# Editing a minibinder against a PAS/PAC domain

Our target is a PAS/PAC domain from Propionibacteriaceae.

Target sequence: MEHAELLSRTVDQAGDAIVVIDREGLVRAWNRKAEELFGHKGADMLGEPLTAMIPERLRAPHDKGFKAAMDSGHLASDGRARRTKALRPDGSTVYVTMTFAVVTDAEGQALGSVAVAREWVRDA

Starting binder sequence: MSHMMKELSKMSKEEQKAFFSIIEKYMKKSGGNPEEFAKYYDEIEKAMKKMGLKKAVAFYRKTRDIAGGNYELFYLKLLKLAKEYKASQ

All the structures and binding effects here are computed predictions, and none comes from an experiment.

## Helices 4 and 5 at the target's loop

We begin with Lys77Met, in the binder's helix 5. The lysine hydrogen-bonds to the backbone of target Ala43 and Leu46, rests against Leu46 and forms a salt bridge with Glu48. Compared with the parent sequence, meaning our best design so far, this mutant is a far poorer predicted binder, so we leave it behind. Methionine still touches Leu46, but the polar contacts are gone, which suggests that the charged tip matters.

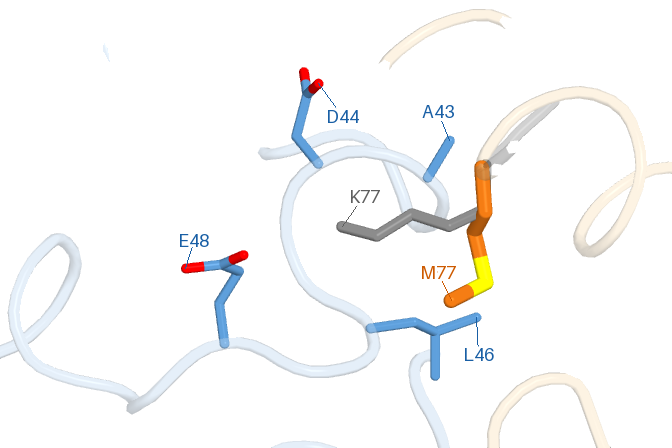
Lys77Met, with the old side chain gray, the new one orange, and target Ala43, Asp44, Leu46 and Glu48 blue. Dashes in these pictures mark polar contacts in a single prediction; the text counts only contacts that most of the models share.

Next comes Ala67Leu/Gly68Ser, where helix 4 runs into a loop. The alanine only grazes target Leu46, as the glycine does target Ser8. The predicted effect is negative. Leu67 now lies against Leu46, but binder Ile66 loses that contact, and Ser68 finds no lasting partner. The larger leucine may be displacing its neighbour.

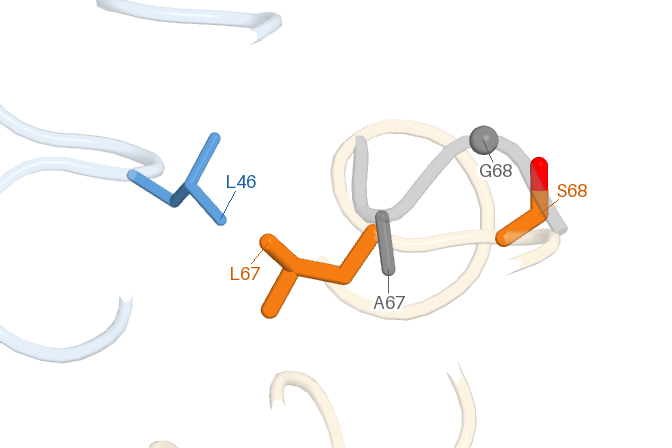
Ala67Leu/Gly68Ser beside target Leu46.

What about Leu73Val/Leu76Trp, in helix 5? Leu73 sits against target Gly42 and Leu46, while Leu76 brushes target Ala43. The pair is predicted to be harmful. The shorter valine no longer reaches Gly42, and tryptophan still only brushes Ala43, so we seem to lose packing with nothing in return.

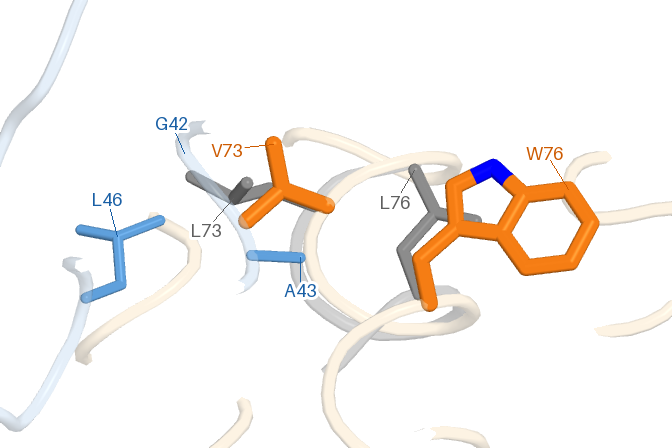
Leu73Val/Leu76Trp with target Gly42, Ala43 and Leu46.

## Across the binding face and beyond it

His3Tyr/Lys77Met brings in helix 1. His3 leans on target Leu26 and has a backbone hydrogen bond with target Glu48, the salt-bridge partner of Lys77. The predicted effect is strongly negative, and the binder cannot be placed reliably. Lys77Met was already very costly alone, so we learn little about tyrosine.

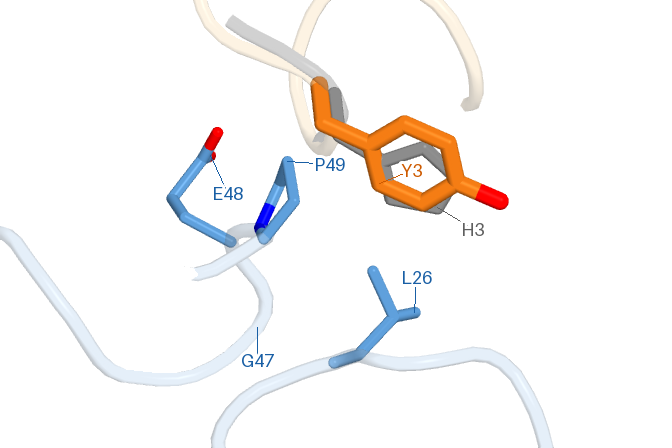
His3Tyr with target Leu26, Gly47, Glu48 and Pro49.

Now take Asp65Phe/Leu73Ile/Leu76Ile/Lys77Ser. Asp65, in helix 4, holds target Arg28 by a salt bridge and a backbone hydrogen bond. The helix 5 residues together touch target Gly42, Ala43, Leu46 and Glu48. We get a much poorer predicted binder, with no dependable arrangement on the target. Removing both charges is a plausible cause, though we cannot separate the edits.

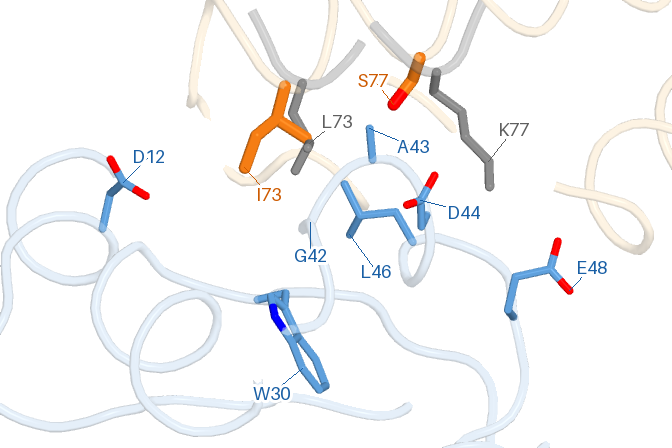
Leu73Ile/Lys77Ser among target residues including Gly42, Ala43, Leu46 and Glu48.

Ser21Glu takes us to helix 2, where the serine has no sustained contact with the target. The edit is predicted to be harmless, leaving things about level. Glutamate makes no lasting contact either, which probably explains the indifference. The parent sequence keeps its serine.

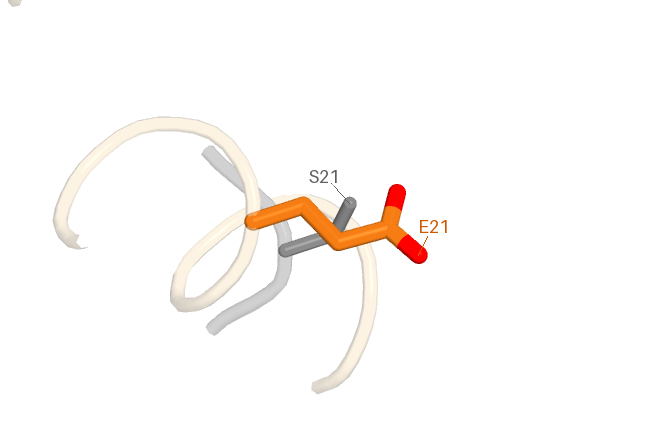
Ser21Glu, with no target residue near enough to draw.

## Around target Arg28, Leu46 and Gly47

Consider Ser2Val/Ile66Trp/Ala67Trp/Leu76Val. Ile66, in helix 4, nestles among target Arg28, Leu46 and Gly47. Ser2, Ala67 and Leu76 only skim target Glu48, Leu46 and Ala43, respectively. This combination is predicted to be very harmful, and no trustworthy complex emerges. Adjacent tryptophans may be too bulky here, but the other edits could contribute.

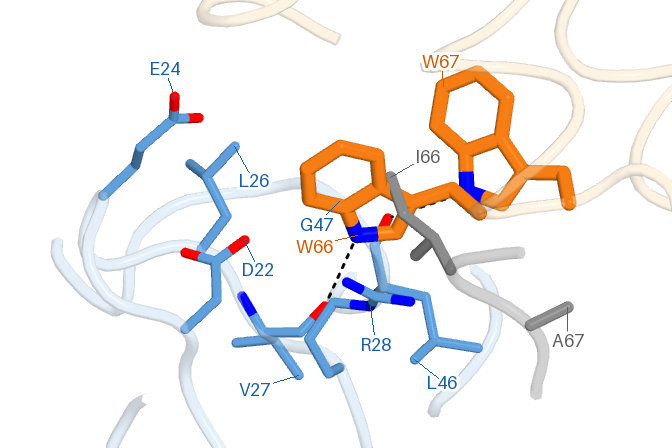
Ile66Trp/Ala67Trp near target residues including Leu26, Arg28, Leu46 and Gly47.

Ile66Gln changes only that isoleucine, with its packing against target Arg28, Leu46 and Gly47. The result is a poorer predicted binder. Glutamine still touches Arg28 and Leu46 and adds a backbone hydrogen bond with Arg28, while binder His3 picks up target Pro49. Contact with Gly47 disappears, however. A branched, nonpolar shape appears to be worth more here than the added hydrogen bond.

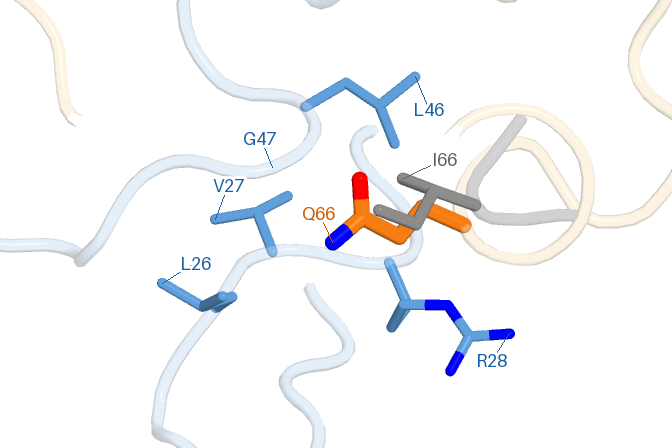
Ile66Gln with target Leu26, Val27, Arg28, Leu46 and Gly47.

One position along, Ala67Met lengthens a side chain that hardly reaches target Leu46. Its predicted effect is negative. Methionine settles against Leu46, but binder Lys77 loses its salt bridge to target Glu48. As in the mutant carrying Leu67, a new contact comes with a loss nearby, hinting that space is tight.

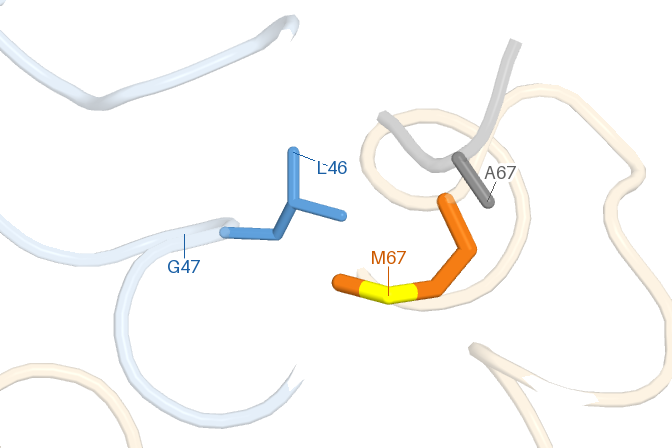
Ala67Met beside target Leu46 and Gly47.

In helix 1 we have Met4Phe. The methionine lies over target Gly47 and shares a backbone hydrogen bond with target Glu48. This edit is predicted to be harmful. Phenylalanine preserves both interactions, yet binder Leu73 comes away from target Leu46. Perhaps the rigid ring shifts how the binder sits.

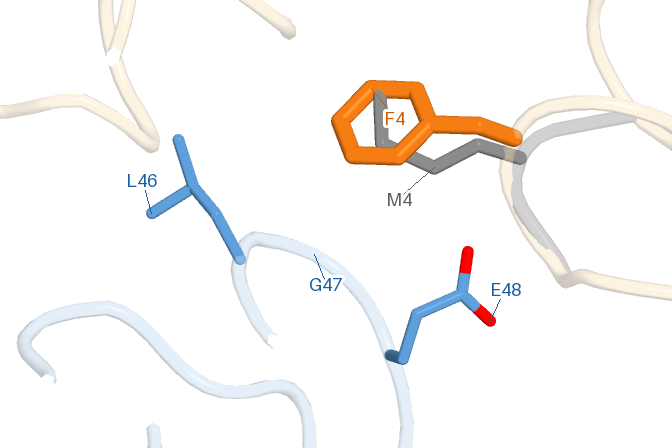
Met4Phe with target Leu46, Gly47 and Glu48.

## Along helix 5

Lys77Val returns us to the lysine that bonds to the backbone of target Ala43 and Leu46 and pairs with Glu48. This mutant is a poorer predicted binder. Valine makes only packing contacts with Ala43 and Leu46. Binder Lys80 stops resting on target Asp44, while binder His3 gains target Pro49. Lost polar contacts could account for both valine and methionine, though it is unclear why methionine costs more.

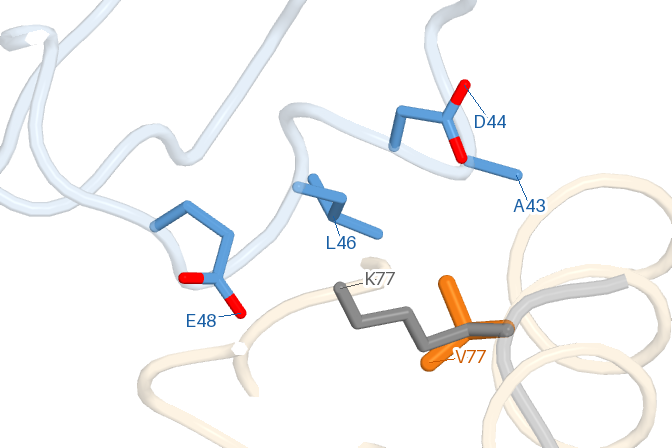
Lys77Val with target Ala43, Asp44, Leu46 and Glu48.

Our parent sequence is still the starting design as we come to Tyr71Phe/Leu73Gln. Tyr71 has no regular partner on the target, and Leu73 touches target Gly42 and Leu46. The predicted effect is positive, and this becomes the parent sequence. Phe71 remains unengaged, while Gln73 gives up Gly42, keeps Leu46 and hydrogen-bonds to the backbone of target Trp30. Glutamine can pack with its stem and bond with its amide, which is an attractive explanation, although neither edit is tested alone.

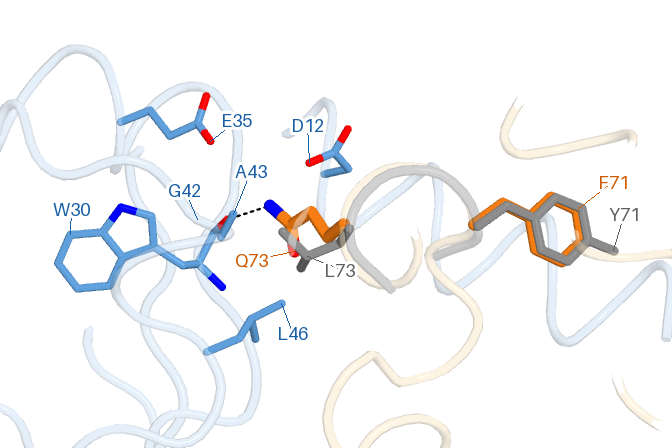
Tyr71Phe/Leu73Gln among target residues including Trp30, Gly42 and Leu46.

Phe71Arg then replaces that phenylalanine, which makes no persistent contact. The edit is predicted to be helpful, and we carry it forward. Arg71 lands near target Arg9, where like charges would ordinarily repel. But binder Gly68 gains a backbone hydrogen bond with target Ser8, and binder Asn70 a hydrogen bond to target Asp12. The benefit may therefore be indirect, through a better seated loop before helix 5.

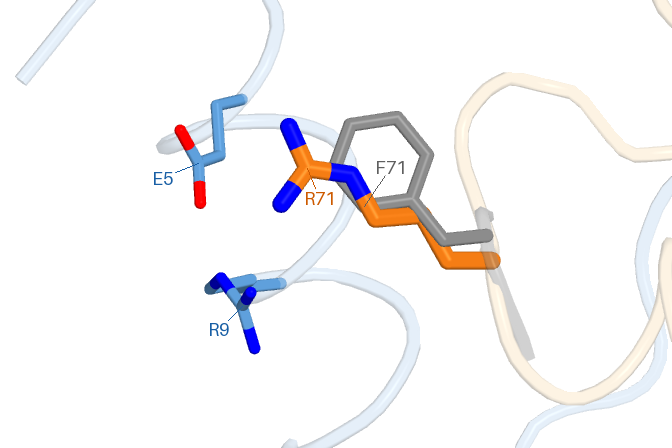
Phe71Arg with target Glu5 and Arg9.

## The target's strand and the periphery

With His3Tyr/Asp65Glu we face the target's strand. His3 touches target Leu26 and has its backbone hydrogen bond with Glu48, while Asp65 now holds target Arg28 by the salt bridge alone. Together the edits give a poorer predicted binder, and we keep neither. All those interactions survive, and Glu65 even adds packing against Arg28, so the contacts do not explain the result.

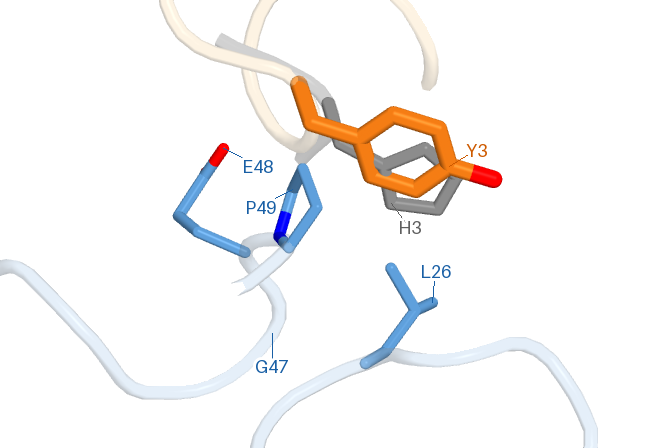
His3Tyr beside target Leu26, Gly47, Glu48 and Pro49.

Ser2Lys/Ile66Asp alters the serine that skims target Glu48 and the isoleucine set among target Arg28, Leu46 and Gly47. The predicted effect is strongly negative, so the parent sequence stands. The binder's placement is too uncertain to read contacts. A short, charged side chain probably suits this packing site badly, in keeping with Ile66Gln, but the lysine may share the blame.

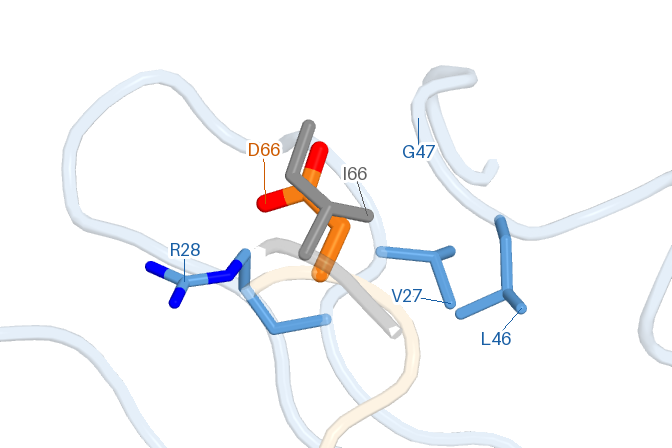
Ile66Asp with target Val27, Arg28, Leu46 and Gly47.

Lys6Arg/Lys10Glu/Lys50Asn/Lys62Tyr replaces lysines in helices 1, 3 and 4. Lys62 just reaches target Glu24, and the others have no stable contact. This mutant is a better predicted binder, and all its edits are kept. Tyr62 lightly touches target Leu26, and the rest remain unengaged. The lower positive charge might help, but these contacts offer no clear reason, and no single edit can take the credit.

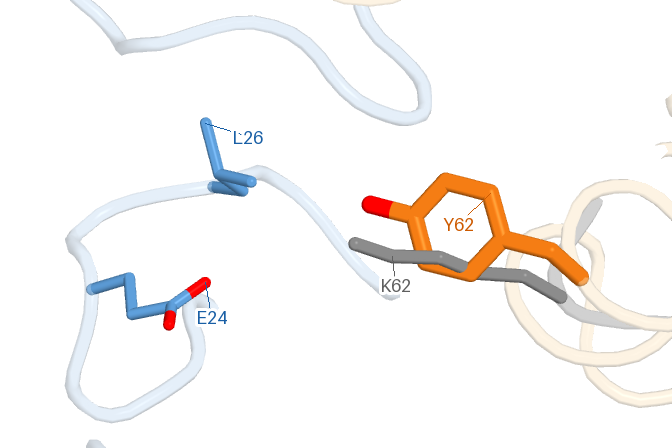
Lys62Tyr with target Glu24 and Leu26.

## The whole interface

The best design overall carries Lys6Arg/Lys10Glu/Lys50Asn/Lys62Tyr/Tyr71Arg/Leu73Gln and is a far better predicted binder than the start, with a confidently modelled interface.

Its sequence is: MSHMMRELSEMSKEEQKAFFSIIEKYMKKSGGNPEEFAKYYDEIEKAMKNMGLKKAVAFYRYTRDIAGGNREQFYLKLLKLAKEYKASQ

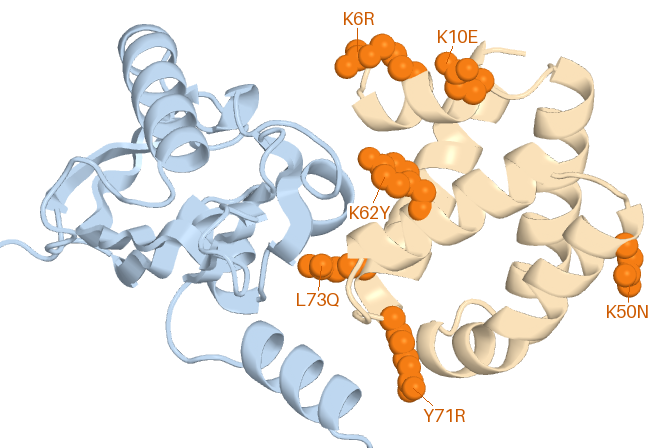
The final complex, with the target pale blue, the binder pale orange and the side chains that differ from the start as orange spheres.

So what does this target want? The predictions favor close packing around its Leu46 and Gly47, surrounded by polar contacts. On the binder, that means a branched, nonpolar Ile66, a flexible Met4, and His3 against target Leu26, with both helix 1 residues making backbone hydrogen bonds to target Glu48.

In helix 5 they favor long side chains with polar tips. Gln73 reaches the target's backbone at Trp30, and Lys77 reaches it at Ala43 and Leu46, although its salt bridge to Glu48 is absent from the final model. Arginine is preferred to phenylalanine at position 71, where it ends up paired with target Glu5, still near Arg9. Binder Asp65, Lys80 and Glu35 form salt bridges with target Arg28, Asp44 and Arg9, respectively, and binder Asn70 hydrogen-bonds to target Asp12.

The predictions argue against a nonpolar residue at binder position 77, a polar one at 66, extra bulk at 67 and phenylalanine at 4. They also favor checking the neighbours of every edit, because around target Leu46 a newly gained contact can come at the expense of an existing one.